# Substitutions in an Antibody Fv Designed Against a Bacterial Transposase

Target sequence, from a bacterial transposase: MTEARQKLDIPFNSDTEIMEMVEQFEQCRWPYERWTHRAHLGVAATYLQRFPFDLALQRVRHHIQQYNQKCGDPNGYHETVTILFMCKARSYLQGQTPGTPLTAAVDSLTQECNKQWLLRYYTAERLWSSEAKHSWLEPDLQMLDF

Starting antibody Fv: VH: QVQLQESGPGLVAPSQSLSITCTVSGFSLTDSIVNWVRQPPGKGLEWLGMIFILGIASYNSALKSRLSISKDNSKSQVFLKMNSLHTDDTARYYCARLTDEGFDYWGQGTTVTVSS VL: DIVLTQSPASLSASVGETVTITCRASGNIYEVLAWYQQKQGKSPQLLVYYASNLADGVPSRFSGSGSGTQYSLKINSLQPDDFGSYYCQHYNLWITFGGGTKLEIK

Modelled complex:
């Protein structure tokens, strides 16, 4: 029996550490207690750095669902939230000076991309609908400004 | 079979606006990103901007204030608008598809001459 | 923004020679680099993506290499059809083209 545990939000100390996390995540070996919001953004930012948006999104979608099936919540993937975070992450990375450590971007995105931020663009009813979970729905409160 | 085709005005006066349409076939705009690129006579390629699958556009920072990119998925069309034209905007304008292989298919391009 | 610097800007070579064109990025582009060939009056055509992968239908005498900030395109045994202009491109976060290299017959 696994008790509900508070996840451990530990900052990454280097881009190498982020890459090691991504590799372990892809192999479904990253510990679930460290599968935090920060870790999700680390994966997204890494893929966005290396792949055009469409392919990066396909990889995020595939690997999150695979990891959730084996290690996490099998129903935890949310399409609209994933796309929104990836659009924000791409915009943030594009605005950085090339060569800026990825850790800086991941730290900043982790702080900014929270529930209150999502609710600037969506009512809770729309965001947590079945339609938003399974497909991209456009914002109902404010158009994306990033 | 993938095809892109540009259609534009040919000749435009300075200070006016340019509108070019890219019509695509063999793929869906819900599946691929389309880019705009221009090439002045005898010069290199310059990226102008792109439109993501979701309809969000991204632009060359030097030209951003003058550019607008939009699309109509149901008509398989991508639109480029450029305001406040100068004679140095004279170029061949291309649309191209972006995939994980880069810009794998290009249109033939359409020449736009900005002249009084 | 990323700047791609191609070298040389132009070169002359004979059929049968081997040439190398270089592309230097002002920052790490994580091998998200393509090479295009453009013949006079034609649209660019993709040759190489992800620094080293040949696009479909491209002859094996073309090869790309590099990582980080340094990339190159090598053309072995030049054929008459290989003369034209070549461009490198980063096609992700900071989309940009190199200045081009004109390859002329000697």
């Amino acid at each position: 029996m696994t008790e509900a545990r508070q996840k451990l939000d530990i900052p990454f100390n280097s881009d190498t550490e982020i890459m090691e996390m991504v590799e372990q995540f892809e192999q479904c070996r990253w510990p679930y207690e460290r599968w935090t919001h920060r870790a999700h953004l680390g994966v997204a930012a890494t893929y966005l750095q290396r792949f055009p948006f469409d392919l990066a999104l396909q990889r995020v979608r595939h690997h999150i669902q695979q990891y959730n099936q084996k290690c996490g919540d099998p129903n935890g993937y949310h399409e609209t939230v994933t796309i929104l975070f990836m659009c924000k992450a791409r915009s943030y990375l594009q605005g950085q000076t090339p060569g800026t450590p990825l850790t800086a971007a991941v730290d900043s995105l982790t702080q900014e991309c929270n529930k209150q931020w999502l609710l600037r663009y969506y009512t809770a009813e729309r965001l947590w609908s079945s339609e938003a979970k399974h497909s991209w729905l456009e914002p109902d409160l404010q158009m994306l400004d990033f | 079979q993938v095809q892109l085709q540009e259609s534009g005005p040919g000749l435009v006066a300075p200070s006016q606006s340019l509108s070019i349409t890219c019509t695509v076939s063999g793929f869906s705009l819900t599946d691929s990103i389309v880019n705009w690129v221009r090439q002045p006579p005898g010069k290199g390629l310059e990226w102008l901007g792109m439109i993501f699958i979701l309809g969000i556009a991204s632009y060359n920072s030097a030209l951003k204030s003058r550019l607008s990119i939009s699309k109509d998925n149901s008509k398989s069309q991508v639109f480029l608008k450029m305001n406040s034209l100068h004679t140095d905007d004279t170029a061949r304008y291309y649309c191209a598809r972006l995939t994980d292989e880069g810009f794998d298919y290009w249109g033939q391009g359409t020449t736009v001459t900005v002249s009084s | 923004d990323i700047v791609l610097t191609q070298s040389p800007a132009s070169l002359s070579a004979s059929v049968g020679e081997t040439v190398t064109i270089t592309c230097r990025a002002s920052g790490n582009i994580y091998e998200v680099l393509a090479w295009y060939q453009q013949k006079q009056g034609k649209s660019p055509q993709l040759l190489v993506y992800y620094a080293s992968n040949l696009a479909d239908g491209v002859p094996s005498r073309f090869s790309g290499s590099g990582s980080g900030t340094q990339y190159s395109l090598k053309i072995n045994s030049l054929q008459p059809d290989d003369f034209g202009s070549y461009y490198c491109q980063h096609y992700n976060l900071w989309i940009t083209f190199g200045g081009g290299t004109k390859l002329e017959i000697k």

The site comprised the target's Leu48–Leu55 stretch, a helical face running from Ile83 to Gln94, and loop residues Pro98, Trp136 and Leu144. Numbering is sequential along each chain, rather than following an antibody scheme. All structures were modelled, so every binding effect is a prediction rather than a measurement.

## 1. Light-chain p.Leu93Tyr

Light-chain Leu93, in CDR-L3, lay against target Gln49 and Leu93, its backbone hydrogen-bonded to Gln94. The predicted verdict on p.Leu93Tyr was much weaker binding. No reliable pose emerged, suggesting that a rigid aromatic ring fitted this space less well than leucine.

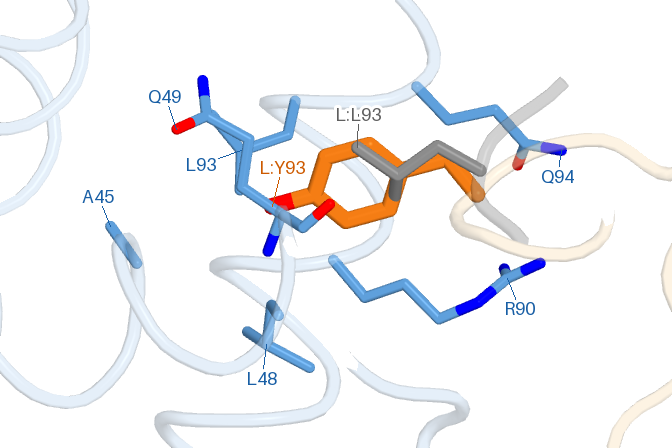
Light-chain p.Leu93Tyr overlaid on the earlier pose near target Gln49, Leu93 and Gln94, with the old side chain gray, the new orange and the target blue. These views use one predicted model apiece and draw its polar contacts as dashes; the discussion ignores those that don't recur across predictions.

## 2. Heavy-chain p.Ser32Glu + light-chain p.Asn92Tyr + p.Trp94Ser

Heavy-chain Ser32 grazed target Asp54. Light-chain Asn92 hydrogen-bonded to the backbone of target Leu48, Gln49 and Phe51, while Trp94 bonded to the Gln94 backbone and covered Gln94 and Pro98. This mutant was predicted to bind far less strongly. Its placement was uncertain; charge repulsion and lost hydrogen bonds were both plausible causes.

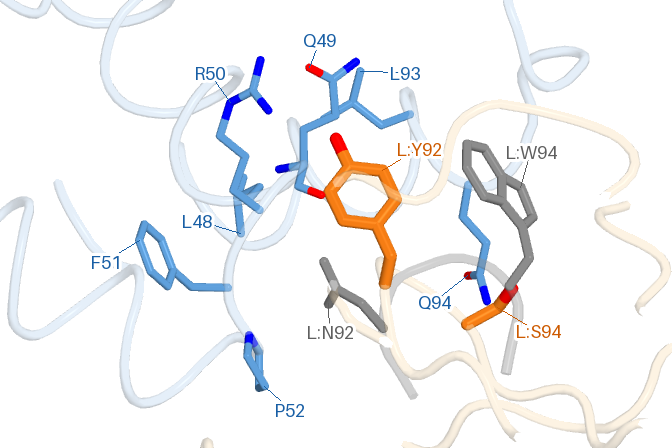
Light-chain p.Asn92Tyr + p.Trp94Ser overlaid on the earlier pose near target Gln49, Phe51 and Gln94.

## 3. Heavy-chain p.Ser32Tyr + p.Leu54Pro + light-chain p.Trp94Arg

Heavy-chain Ser32 bordered target Asp54, heavy-chain Leu54 rested on Ile83 and Trp136, and light-chain Trp94 covered Gln94 and Pro98. For this mutant, the modelled interface bound much worse. It could not be positioned confidently. Proline may have distorted CDR-H2, or arginine substituted poorly for tryptophan's broad ring.

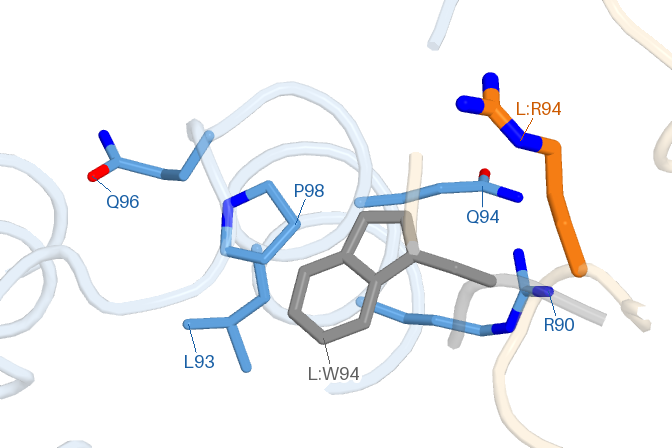
Light-chain p.Trp94Arg overlaid on the earlier pose near target Arg90, Gln94 and Pro98.

## 4. Heavy-chain p.Thr99Tyr

Heavy-chain Thr99, in CDR-H3, only brushed target Pro52. Predicted binding after p.Thr99Tyr was about the same, and the substitution was not retained. Tyrosine skimmed Pro52 and Gln58, apparently finding room but little to grip.

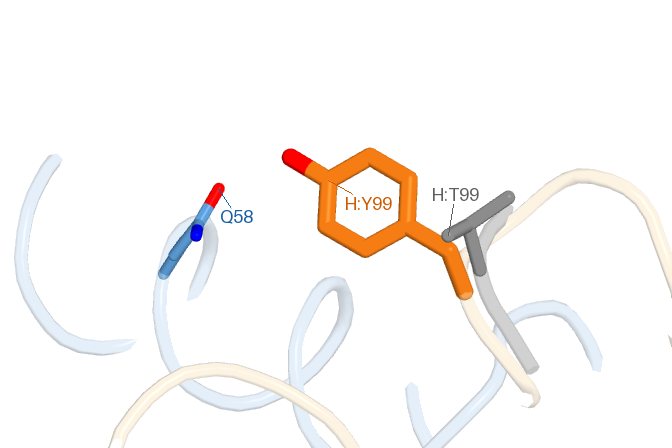
Heavy-chain p.Thr99Tyr beside target Gln58.

## 5. Heavy-chain p.Ser32Phe + p.Phe52Tyr + light-chain p.Tyr50Ile

Heavy-chain Ser32 sat near target Asp54, heavy-chain Phe52 leaned on Phe53 and Arg90, and light-chain Tyr50 met Phe51. The mutant's computed binding fell far below the running best. Without a dependable pose, added heavy-chain bulk could not be distinguished from the loss of an aromatic partner for target Phe51.

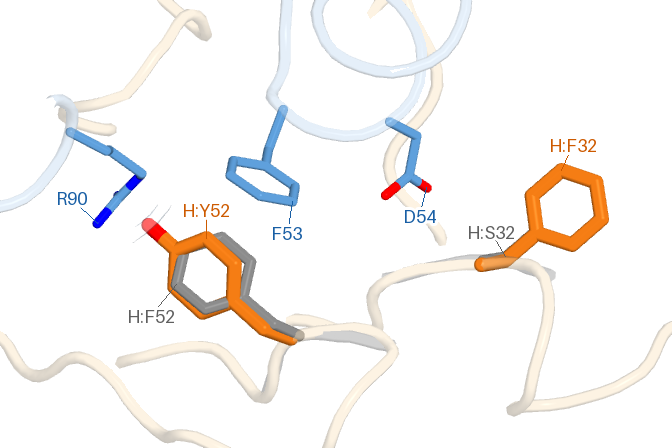
Heavy-chain p.Ser32Phe + p.Phe52Tyr overlaid on the earlier pose near target Phe53, Asp54 and Arg90.

## 6. Heavy-chain p.Ser58Asp + light-chain p.Leu93Tyr + p.Trp94Gln

Heavy-chain Ser58 hydrogen-bonded to target Gln94, which light-chain Leu93 and Trp94 also engaged. The computed verdict was a steep decline in binding. No convincing pose remained. Because p.Leu93Tyr had been damaging alone, it could explain the result without implicating its companions.

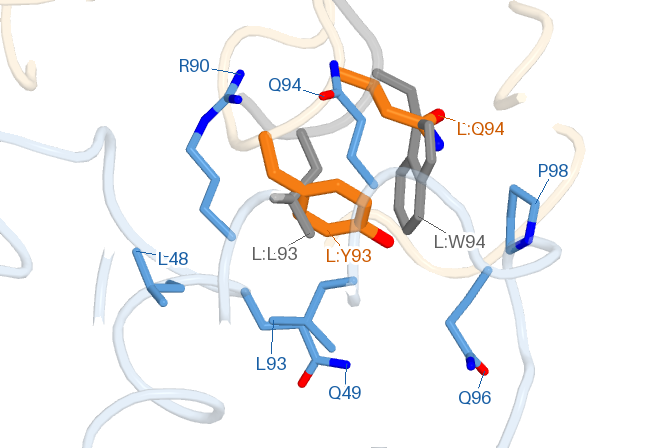
Light-chain p.Leu93Tyr + p.Trp94Gln overlaid on the earlier pose near target Leu93, Gln94 and Pro98.

## 7. Heavy-chain p.Asp31Asn + p.Ile33Leu + p.Ser58Ile

In the heavy chain, Asp31 grazed target Asp54, Ile33 pressed against it, and Ser58 bonded to Gln94. The prediction was that this mutant bound much less strongly. Its pose was unreliable. Isoleucine removed the hydrogen-bonding hydroxyl at position 58, a possible cause that was not isolated.

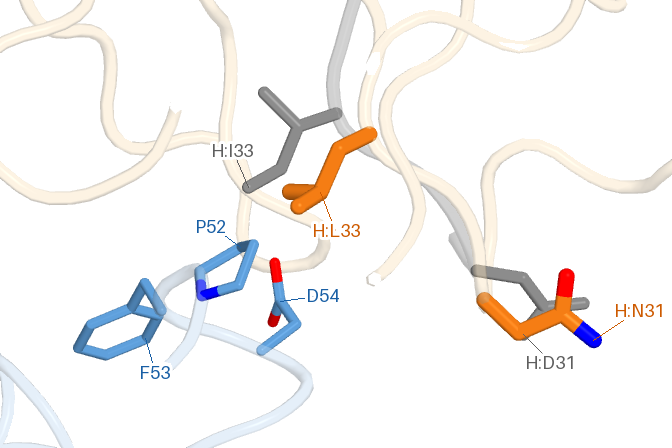
Heavy-chain p.Asp31Asn + p.Ile33Leu near target Pro52, Phe53 and Asp54.

## 8. Heavy-chain p.Asp31Ser + p.Ile56Met + light-chain p.Asn92Leu

Heavy-chain Asp31 lightly contacted target Asp54, as heavy-chain Ile56 did Cys87 and Leu144; light-chain Asn92 bonded to the target backbone. For this combination, the interface was predicted to bind far worse. No trustworthy arrangement was found. Leucine may have crowded that polar backbone without offering hydrogen bonds in return.

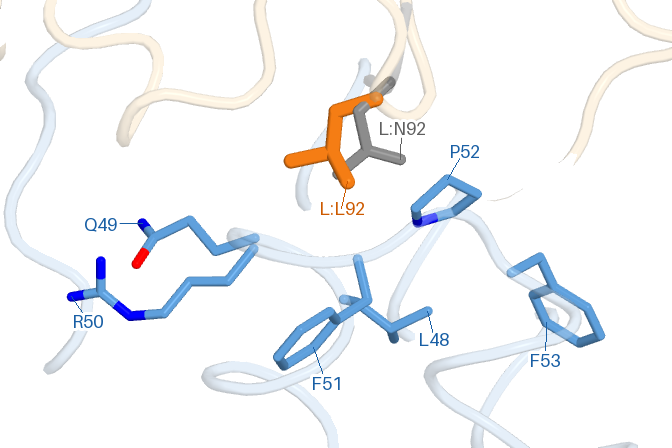
Light-chain p.Asn92Leu overlaid on the earlier pose near target Leu48, Gln49 and Phe51.

## 9. Light-chain p.Asn92Leu + p.Leu93Tyr + p.Trp94Gln

These consecutive CDR-L3 residues bridged the target's Leu48–Phe51 segment and its Leu93, Gln94 and Pro98. Expected binding after their replacement was much weaker. The pose was again doubtful, and p.Leu93Tyr offered a sufficient explanation.

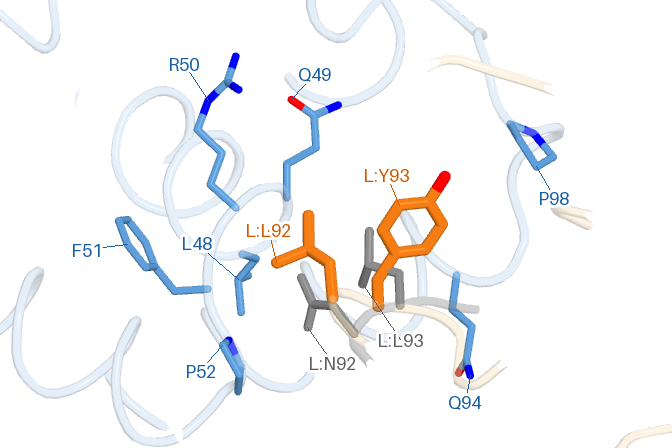
Light-chain p.Asn92Leu + p.Leu93Tyr overlaid on the earlier pose near target Gln49, Phe51 and Gln94.

## 10. Heavy-chain p.Phe52Leu + p.Ser58Asp + light-chain p.Asn92Gly

Heavy-chain Phe52 contacted target Phe53 and Arg90, heavy-chain Ser58 bonded to Gln94, and light-chain Asn92 to the backbone around Gln49. The mutant's predicted binding outperformed the running best, and all three substitutions were carried forward.

Heavy-chain Leu52 kept target Phe53, while Asp58 formed a salt bridge with Arg90. Light-chain Gly92 gave up asparagine's hydrogen bonds, and Leu93 gained packing on target Arg90. Heavy-chain Leu98 and light-chain Trp94 lost their packing on target Pro52 and Pro98, respectively. Smaller side chains may have let the binder settle around Arg90, although no substitution could be credited individually.

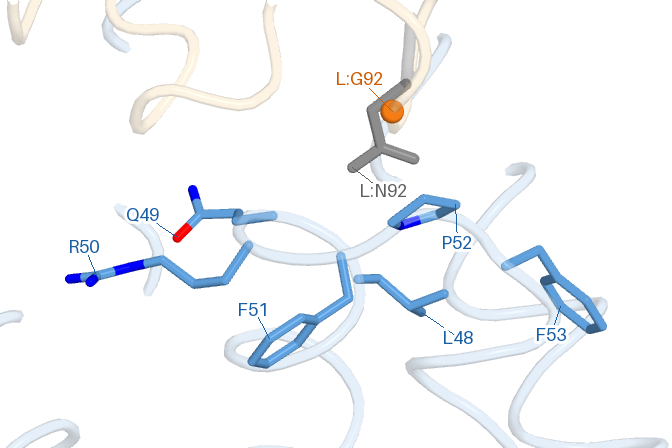
Light-chain p.Asn92Gly beside target Leu48, Gln49 and Phe51.

## 11. Light-chain p.Leu93Arg

Light-chain Leu93 now nestled against target Arg90, Leu93 and Gln94, with backbone hydrogen bonds to Arg90 and Gln94. The modelled verdict on p.Leu93Arg was sharply reduced binding. No credible pose resulted. Like tyrosine, arginine probably fitted this nonpolar contact poorly, and it may also have repelled target Arg90.

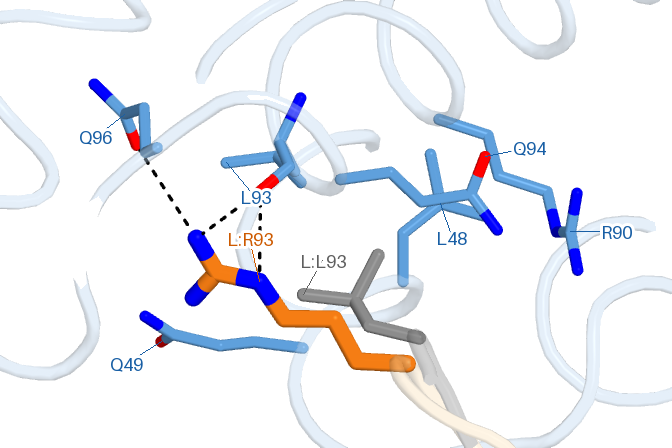
Light-chain p.Leu93Arg near target Arg90, Leu93 and Gln94.

## 12. Heavy-chain p.Met50Gln + light-chain p.Tyr91Met + p.Leu93Glu

Heavy-chain Met50 brushed target Arg90, light-chain Tyr91 lay on Pro52, and light-chain Leu93 met the Arg90–Gln94 face. This mutant was expected to bind far less strongly. Its position was unresolved. Any attraction between glutamate and Arg90 apparently failed to offset the accompanying changes, including the removal of leucine and tyrosine.

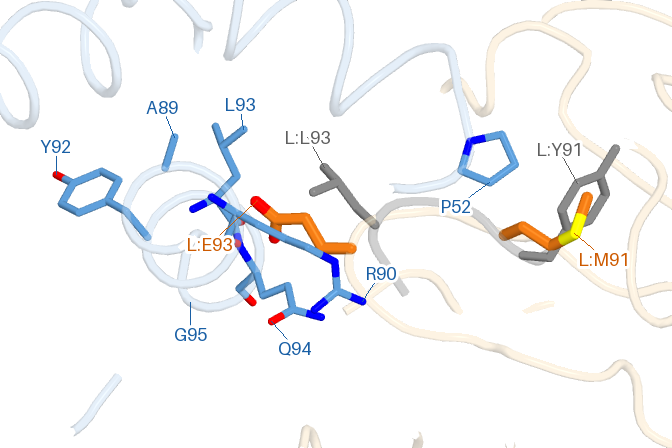
Light-chain p.Tyr91Met + p.Leu93Glu overlaid on the earlier pose near target Pro52, Arg90 and Leu93.

## 13. Heavy-chain p.Leu54Ile + p.Asp58Ser + light-chain p.Ile95Thr

Heavy-chain Leu54 touched target Ile83 and Trp136, heavy-chain Asp58 paired with Arg90, and light-chain Ile95 made no persistent contact. For this mutant, the computed interface bound better, making it the running best.

Heavy-chain Ile54 added target Cys87 to its contacts, perhaps because its branching suited this hydrophobic patch. The restored Ser58 hydrogen-bonded to Arg90, so the salt bridge appeared dispensable. Light-chain Thr95 still lacked a steady contact, but Trp94 regained target Pro98. The individual contributions remained unknown.

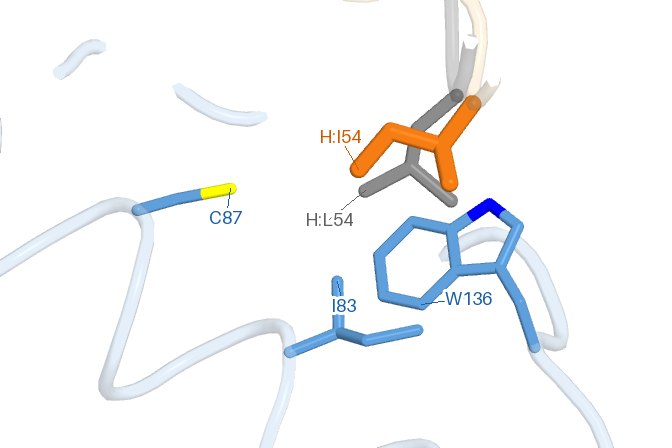
Heavy-chain p.Leu54Ile beside target Ile83, Cys87 and Trp136.

## 14. Heavy-chain p.Met50Trp + light-chain p.Tyr91His + p.Leu93Gln

Heavy-chain Met50 skimmed target Arg90, light-chain Tyr91 covered Pro52, and light-chain Leu93 adjoined Arg90, Leu93 and Gln94. Predicted binding after these substitutions was far weaker. No pose was convincing. Losing leucine's nonpolar surface was again a likely cause, though tryptophan's bulk or histidine's smaller ring could have contributed.

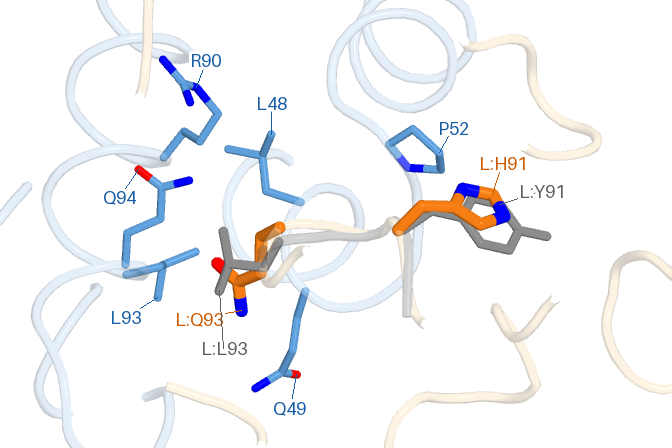
Light-chain p.Tyr91His + p.Leu93Gln near target Pro52, Arg90 and Leu93.

## 15. Heavy-chain p.Ile33Ala

Heavy-chain Ile33, in CDR-H1, pressed against target Asp54. The mutant's modelled binding surpassed the running best, and alanine was retained.

Ala33 scarcely reached Asp54, but heavy-chain Leu52 now packed against it and the Ile53 backbone hydrogen-bonded to it. Removing hydrophobic bulk probably admitted a polar partner for the carboxylate. This seemingly outweighed the packing lost between heavy-chain Ile56 and target Leu144, and between light-chain Trp94 and target Pro98.

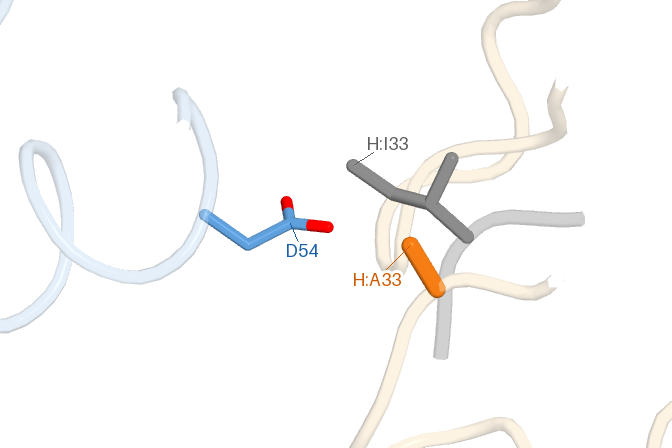
Heavy-chain p.Ile33Ala beside target Asp54.

## 16. Heavy-chain p.Ile53Asn + light-chain p.Tyr50Glu + p.Gly92Tyr

Heavy-chain Ile53 packed against and bonded to target Asp54, light-chain Tyr50 rested on Phe51, and light-chain Gly92 grazed Phe51 and Pro52. The predicted verdict was greatly worsened binding.

The pose shifted. Heavy-chain Asn53 still touched target Asp54 but lost the hydrogen bond, and light-chain Glu50 found no steady partner. Light-chain Tyr92 packed on target Arg50, Phe51 and Pro52, possibly wedging the binder aside: light-chain Tyr30 lost its bond to Gln49, light-chain Tyr91 left Pro52, and heavy-chain Leu52 left Asp54.

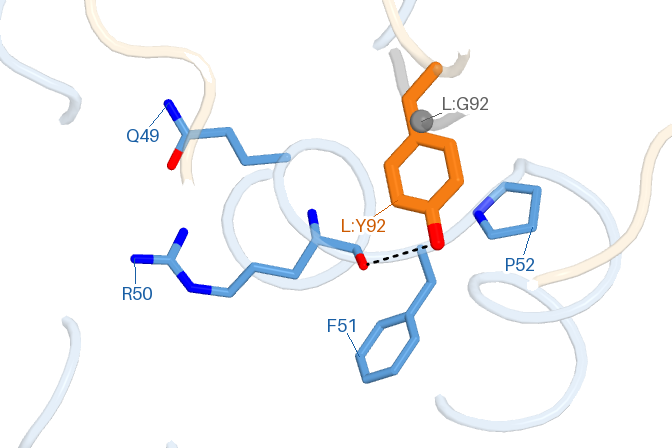
Light-chain p.Gly92Tyr beside target Arg50, Phe51 and Pro52.

## The final design and the target's preferences

Mutant 15 was the best overall, with a confidently modelled interface and far better predicted binding than the start. It carried heavy-chain p.Ile33Ala + p.Phe52Leu + p.Leu54Ile and light-chain p.Asn92Gly + p.Ile95Thr.

Final sequence: VH: QVQLQESGPGLVAPSQSLSITCTVSGFSLTDSAVNWVRQPPGKGLEWLGMILIIGIASYNSALKSRLSISKDNSKSQVFLKMNSLHTDDTARYYCARLTDEGFDYWGQGTTVTVSS VL: DIVLTQSPASLSASVGETVTITCRASGNIYEVLAWYQQKQGKSPQLLVYYASNLADGVPSRFSGSGSGTQYSLKINSLQPDDFGSYYCQHYGLWTTFGGGTKLEIK

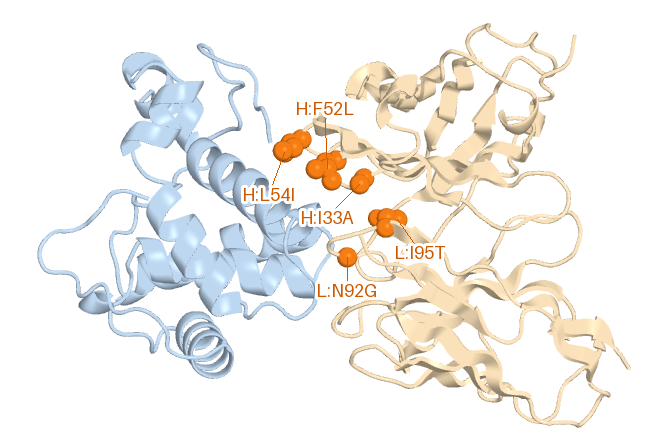
The final complex, with the target pale blue, the binder pale orange and side chains differing from the start as orange spheres.

The predictions most clearly favored leucine at light-chain 93, against target Arg90, Leu93 and Gln94, and alanine at heavy-chain 33, leaving target Asp54 accessible to the CDR-H2 backbone. Evidence elsewhere came from combined substitutions or retained contacts. It favored aliphatic residues at heavy-chain 52–54 against target Phe53, Asp54 and Ile83, and a small polar residue at heavy-chain 58 facing Arg90. Light-chain Tyr30, Tyr50, Tyr91 and Trp94 supplied rings for target Gln49 and Arg50, Phe51, Pro52 and Gln94, respectively, while heavy-chain Leu98 and Asp100 met Pro52 and Leu55.

The predictions argued against aromatic or charged replacements at light-chain 93 and, more tentatively, against bulk at light-chain 92 or heavy-chain 32 and removal of the light-chain contact rings. Overall, they favored keeping those anchors while making room beside them.